A hemerythrin-like domain-containing protein from Actinomycetota presents a mixed chemical problem: a helical surface of leucine, isoleucine, valine and alanine, bordered by polar and charged groups. A binder must cover the nonpolar patch while compensating any polar group it takes away from water.

Target sequence: MSDLIHELESEHASLVDSFNKIKRLEINSDGAPVQLQSIKVALLAHLKKENETVYPKLREESFNNLQLQRILDLFARDIVRLATVFIQFLDRYSHGGSQSDYTRDINRLSMIMSAFARREEDIIFSAYKDFTIGRAA

Starting minibinder, 67 residues: MTEEEREALAAELFEEVKERLGDYEPTPWYRMLARGIIAEAVKLAGDPGLSEHQKRLLVDFLEQMAR

Predicted complex (target, then binder):
Amino acid sequence: MSDLIHELESEHASLVDSFNKIKRLEINSDGAPVQLQSIKVALLAHLKKENETVYPKLREESFNNLQLQRILDLFARDIVRLATVFIQFLDRYSHGGSQSDYTRDINRLSMIMSAFARREEDIIFSAYKDFTIGRAA
Amino acid sequence: MTEEEREALAAELFEEVKERLGDYEPTPWYRMLARGIIAEAVKLAGDPGLSEHQKRLLVDFLEQMAR
Repeated sequence: MSDLIHELESEHASLVDSFNKIKRLEINSDGAPVQLQSIKVALLAHLKKENETVYPKLREESFNNLQLQRILDLFARDIVRLATVFIQFLDRYSHGGSQSDYTRDINRLSMIMSAFARREEDIIFSAYKDFTIGRAA
Repeated sequence: MTEEEREALAAELFEEVKERLGDYEPTPWYRMLARGIIAEAVKLAGDPGLSEHQKRLLVDFLEQMAR
């Protein structure tokens, strides 16, 4: 029993830290594309793990639970929005760009990532623990 | 972007997401997540919308996430 939720929470902390650190990245430097690619790999791996483990289990548990279904639909929205903002950001800055535009855009993306992580931990991971770790009735 | 242009972009994204997820061996619950992904992608194809290049990047990202 590795604690999947602890792993996912640790990944959230690491991702949030990474997004905060690149706020100071010189976007036209030779190392910038590698740093952006590294965050892409980490974010994709994290989302893939959630999609393979946490969300399928909760969707199954939501079969006769309309409230949980609505919650999962909202988080699907949030995942797609995060992915969309992120791929637009990468598309725009993979070959450099305006430093002031980059700073505005990375600040926005970092805020989106932080808010997503907090809500997921408070709601999704909490629900997952309720169904898998067990709770005395 | 006009409403018609937004709907056309959304339709293209729908088809690409559906096509890519068709190679995925889904269970019913995986399909429910994909429908949420499609629905939100349609909304995000609006203002200011995704370029054709960005749409392909999004589909590729979502496909990798879903496999």

All structures here are computed, and effects on binding are estimated from those models rather than measured. The binder initially meets the target with its second and third helices. Substitutions are always in the binder, and each mutant is built from and compared with the incumbent, the best design so far.

## Mutant 1: E40R

Binder Glu40, in helix 2, lies against target Arg77 and Val80 and forms a salt bridge with Arg81. With E40R, predicted binding is weaker. No reliable pose emerges, but charge reversal probably turns attraction to these arginines into repulsion.

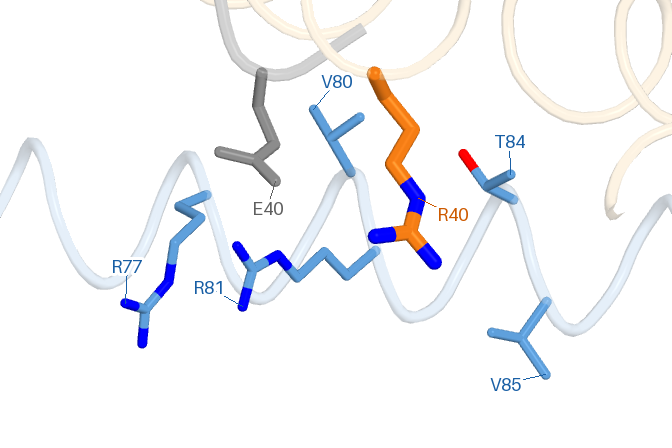
E40R overlaid on the earlier pose near target Arg77 and Arg81, with the old side chain gray, the new orange and target residues blue. Throughout, dashed lines are the polar contacts of just the one model drawn; only those that persist from model to model count as bonds in the text.

## Mutant 2: W29H/E40L/H53E

Binder Trp29 grazes target Pro56, Arg59 and Glu60; Glu40 pairs with target Arg81; and His53, in helix 3, hydrogen-bonds to target Asp91. The mutant underperforms in silico. Its placement is uncertain, though losing a salt bridge and setting a carboxylate beside Asp91 could both contribute.

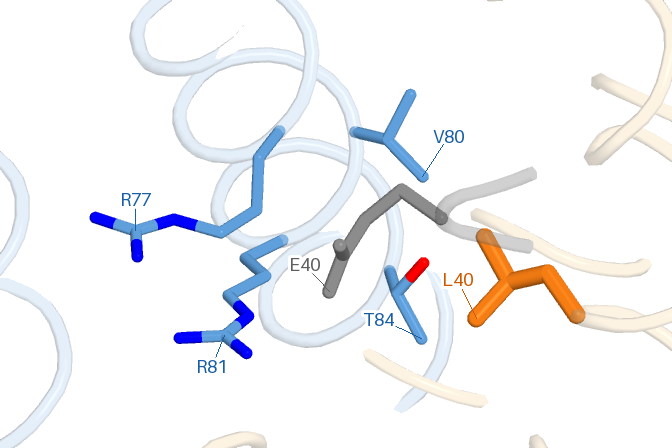
E40L overlaid on the earlier pose near target Arg77, Val80 and Arg81.

## Mutant 3: R67L

The binder's terminal Arg67 has a backbone hydrogen bond with target Lys48. Predicted binding is essentially unchanged by R67L, which is not kept. Leucine only brushes Lys48, suggesting that the bond contributes little.

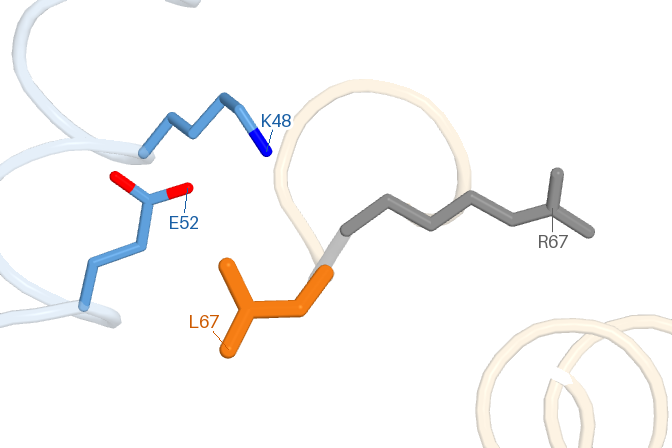
R67L beside target Lys48 and Glu52.

## Mutant 4: I37L/Q54M/L57H

Binder Ile37 rests on target Val80. In helix 3, Gln54 and Leu57 both contact target Ile87 and Asp91, and Gln54 hydrogen-bonds to target Gln88 and Asp91. Together, the substitutions are predicted to diminish binding. No dependable structure separates their effects, but altered packing or lost hydrogen bonds may be responsible.

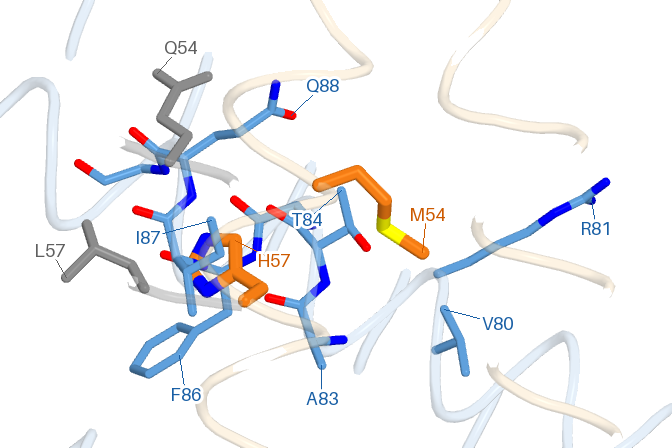
Q54M/L57H overlaid on the earlier pose near target Thr84, Ile87 and Gln88.

## Mutant 5: Q64E

Gln64, late in binder helix 3, leans on target Leu44. Q64E performs comparably in silico, so the incumbent stays. Glutamate keeps the contact, presumably through the methylene groups that both side chains share.

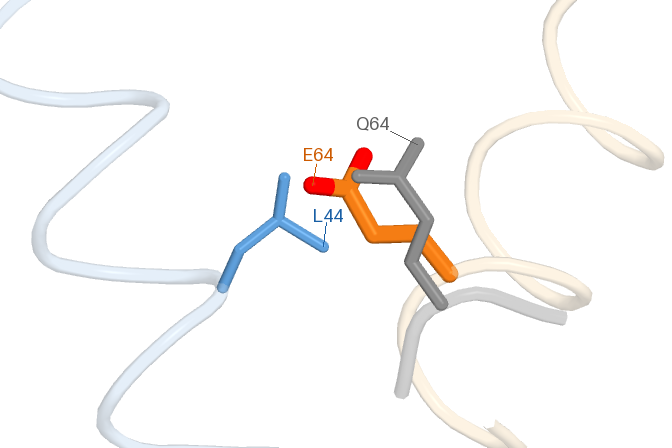
Q64E beside target Leu44.

## Mutant 6: E40W/Q54P/R67K

These substitutions replace Glu40, paired with target Arg81; Gln54, bonded to target Gln88 and Asp91; and Arg67, beside target Lys48. Predicted binding weakens. The complex cannot be modelled with confidence, although a bulky indole in place of a salt-bridging glutamate is one plausible cost.

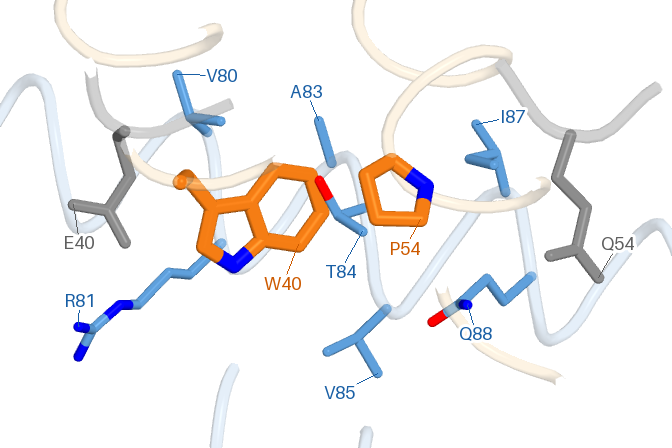
E40W/Q54P overlaid on the earlier pose near target Arg81, Thr84 and Gln88.

## Mutant 7: Q54P

Here Q54P comes alone, removing the glutamine that touches target Ile87 and hydrogen-bonds to Gln88 and Asp91. It outperforms the starting design in silico by a wide margin and becomes the incumbent.

Pro54 rests against target Asp91, and the binder shifts. Its Trp29 now lies against target Asn51 and Tyr55 and hydrogen-bonds to Asn51. Meanwhile, Glu40 leaves target Arg77, binder Leu50 leaves target Gln88, and His53 loses its bond to target Asp91. Replacing glutamine may free the binder to settle where Trp29 more than repays these losses. The result also implicates the accompanying substitutions in mutant 6.

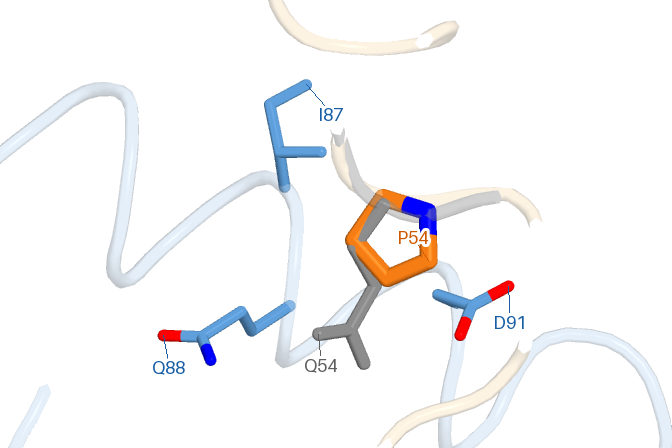
Q54P beside target Ile87, Gln88 and Asp91.

## Mutant 8: W29H/M32T/E40L

Binder Trp29 now sits among target Asn51, Tyr55, Pro56, Arg59, Leu72 and Ala76. Along the same binder helix, Met32 contacts target Arg59, Leu72, Asp73 and Ala76, while Glu40 touches target Val80. Predicted binding is far weaker for this triple mutant. Its pose is unresolved, but smaller side chains at 29 and 32 probably leave this region underfilled.

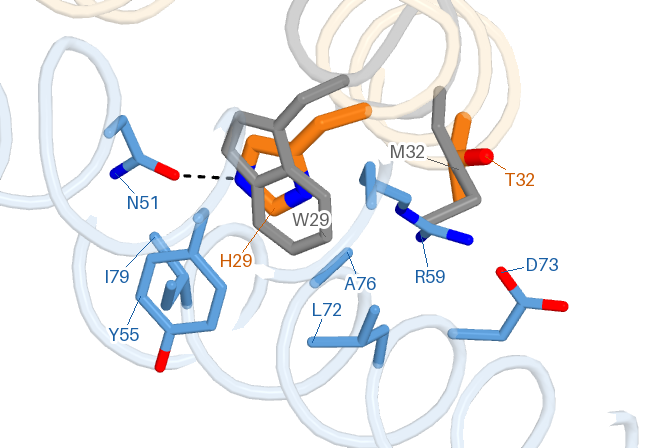
W29H/M32T near target Asn51, Tyr55, Arg59 and Leu72.

## Mutant 9: W29I

W29I changes only the tryptophan that hydrogen-bonds to target Asn51 and lies against Tyr55. It underperforms severely in silico. The new contacts are uncertain, but isoleucine has neither the indole's broad face nor its NH donor, so hydrophobicity alone seems insufficient.

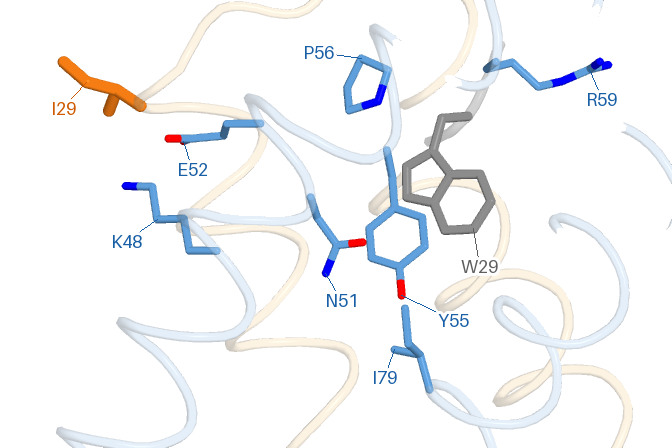
W29I overlaid on the earlier pose near target Asn51, Tyr55 and Pro56.

## Mutant 10: I37E

Ile37, in binder helix 2, meets target Val80. I37E is predicted to diminish binding sharply and yields no trustworthy pose. Burying a carboxylate against valine would likely cost hydration without supplying a polar partner.

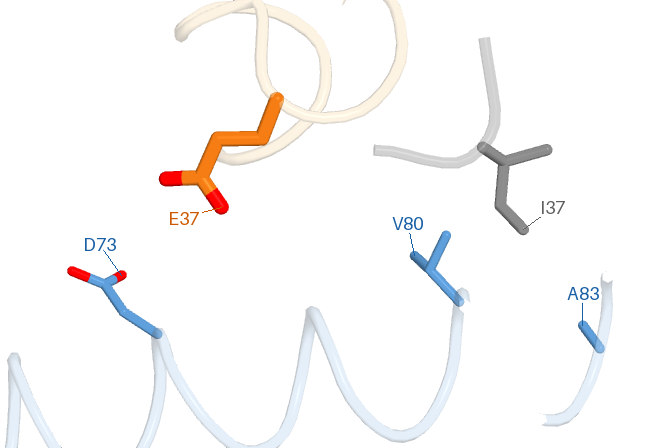
I37E overlaid on the earlier pose near target Val80 and Ala83.

## Mutant 11: P28L

Pro28, at the start of binder helix 2, only skims target Arg59. With leucine there, predicted binding is much weaker and the pose is undetermined. So slight a contact does not explain the loss; proline may instead shape the backbone next to Trp29.

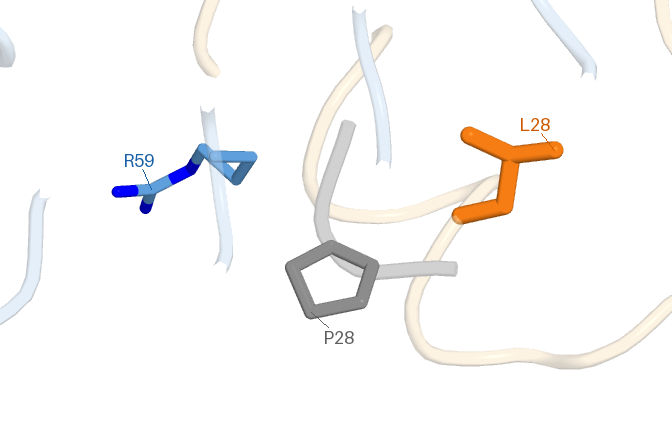
P28L overlaid on the earlier pose near target Arg59.

## Mutant 12: P28E

P28E puts an acid in place of the same proline near target Arg59. This mutant greatly underperforms in silico. No convincing pose supports a salt bridge, and similar losses with two unlike replacements favor a structural role for proline.

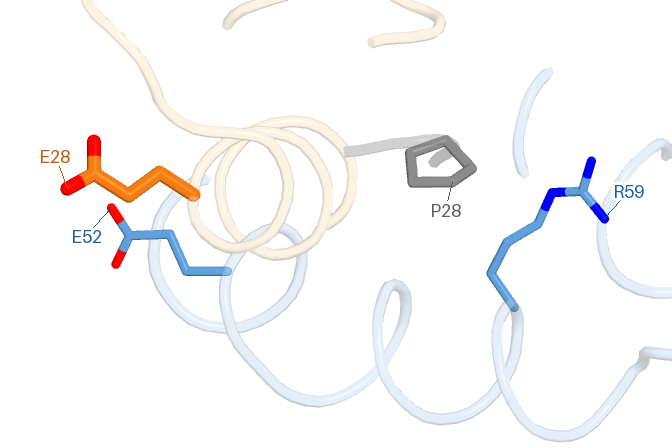
P28E overlaid on the earlier pose near target Glu52 and Arg59.

## Mutant 13: L33T

Binder Leu33, in helix 2, nestles against target Ile79. L33T makes predicted binding far weaker, leaving the geometry uncertain. Threonine is shorter, more polar and less suited to helices, any of which could matter.

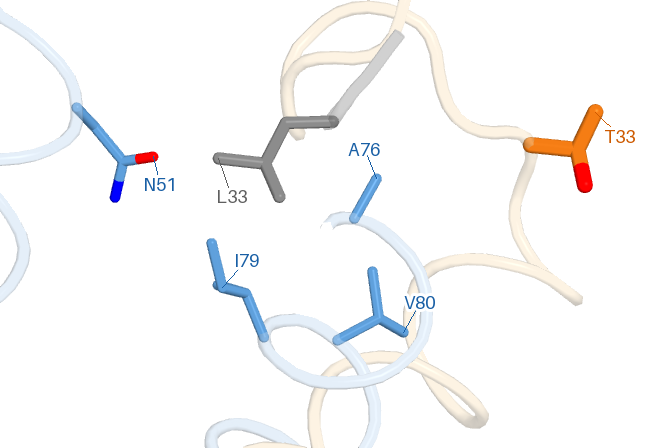
L33T overlaid on the earlier pose near target Asn51, Ala76 and Ile79.

## Mutant 14: L33V/E40D/L44F

Along binder helix 2, Leu33 contacts target Ile79, Glu40 meets target Val80, and Leu44 lightly touches target Thr84 and Gln88. The combination is predicted to diminish binding greatly. There is no reliable model, and no single substitution can be blamed. Still, valine shares threonine's short, beta-branched shape, hinting that position 33 needs leucine's reach.

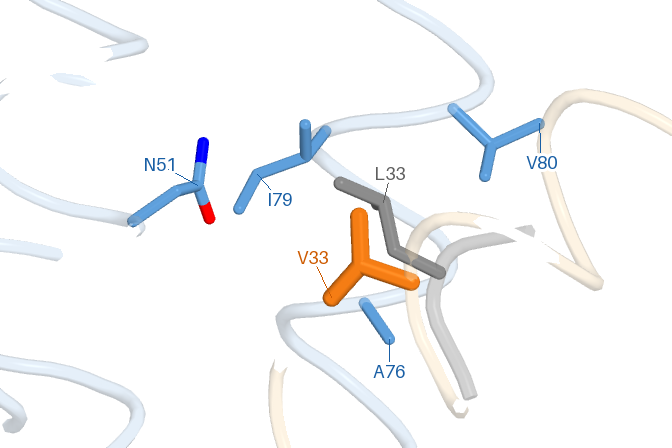
L33V overlaid on the earlier pose near target Ala76 and Ile79.

## Mutant 15: F61R

Phe61, in binder helix 3, covers target Leu44, Leu47 and Ala83. Predicted binding becomes much weaker with F61R. The arginine cannot be placed confidently, but its charge probably suits this nonpolar patch poorly.

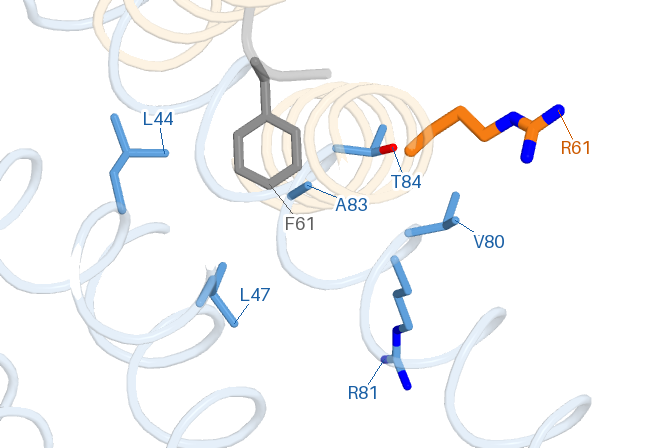
F61R overlaid on the earlier pose near target Leu44, Leu47 and Ala83.

## Mutant 16: L44V/H53R/P54R

Binder Leu44 grazes target Thr84 and Gln88, while His53 just reaches target Asp91 and Pro54 rests on it. These substitutions are predicted to boost binding greatly, and all three pass into the new incumbent.

Both arginines form salt bridges with target Asp91. Arg53 also hydrogen-bonds to that residue's backbone and to target His95, against which it lies. Val44 remains peripheral. Elsewhere, binder Tyr24 gains a hydrogen bond to target Glu52, and Leu33 and Ile37 reach target Asn51 and Ala83, respectively. Binder Met32, Ser51 and Met65 lose their respective contacts with target Asp73, Asp91 and Lys48. Charge pairing is the likeliest source of the gain, although none of the substitutions is tested alone.

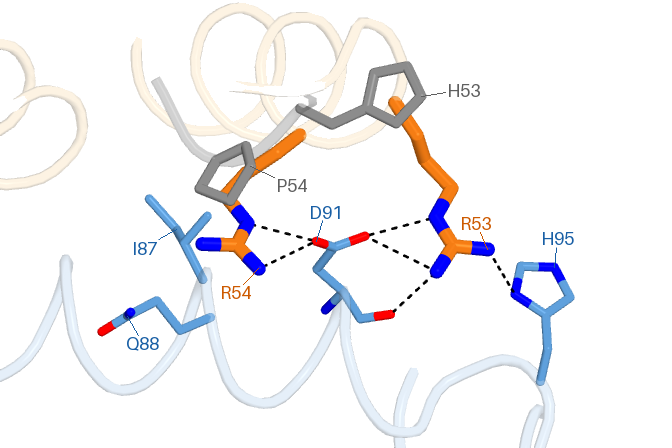
H53R/P54R beside target Asp91 and His95.

## Mutant 17: E40R

In this incumbent, binder Glu40 lies against target Val80 and Thr84, without a salt bridge. E40R underperforms heavily in silico. The pose shifts, Arg40 contacts target Arg77 close to Arg81, and Tyr24 loses its bond to target Glu52. As in mutant 1, repulsion between like charges is the probable cause.

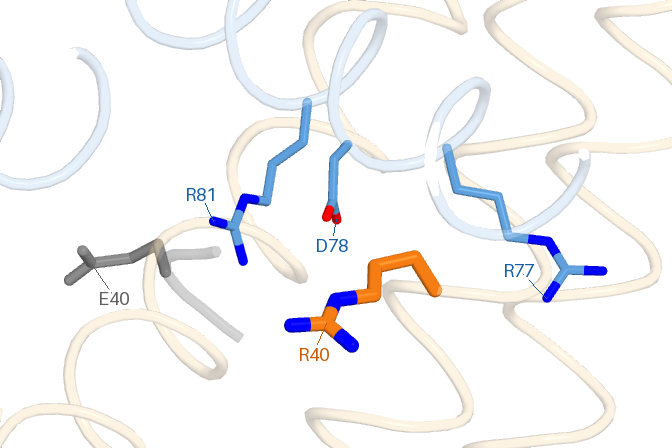
E40R near target Arg77, Asp78 and Arg81, with the old binder overlaid on the new pose.

## The resulting design

The best design is mutant 16, which differs from the start by L44V/H53R/Q54R and has far stronger predicted binding.

Final sequence: MTEEEREALAAELFEEVKERLGDYEPTPWYRMLARGIIAEAVKVAGDPGLSERRKRLLVDFLEQMAR

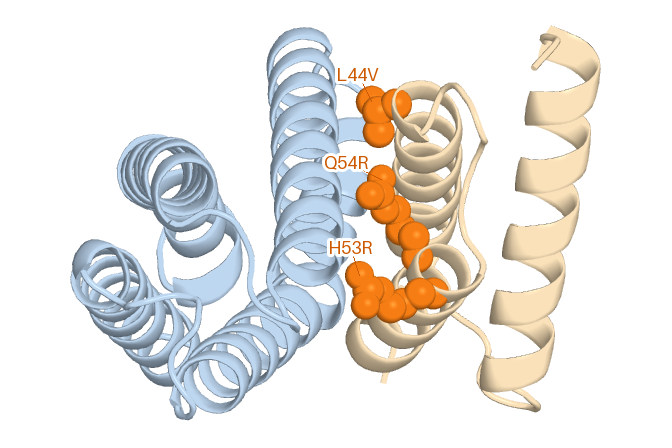
The whole final complex, with the target pale blue, the binder pale orange and side chains that differ from the start as orange spheres.

The predictions favor a hydrophobic center with matched polar edges. Binder position 29 prefers tryptophan, which spreads against target Tyr55 and hydrogen-bonds to Asn51. Positions 33 and 37 suit leucine and isoleucine over target Ile79 and Val80, and position 61 suits phenylalanine among target Leu44, Leu47, Ala83, Phe86 and Ile87. At the edge, the models favor arginines at 53 and 54, taken together, facing target Asp91.

Binder positions 64 and 67 tolerate the substitutions tried, whereas Pro28 appears worth keeping despite its minimal contact. The predictions argue against charge at 37 or 61, smaller side chains at 29 or 33, and a positive residue at 40 beside the target's arginines.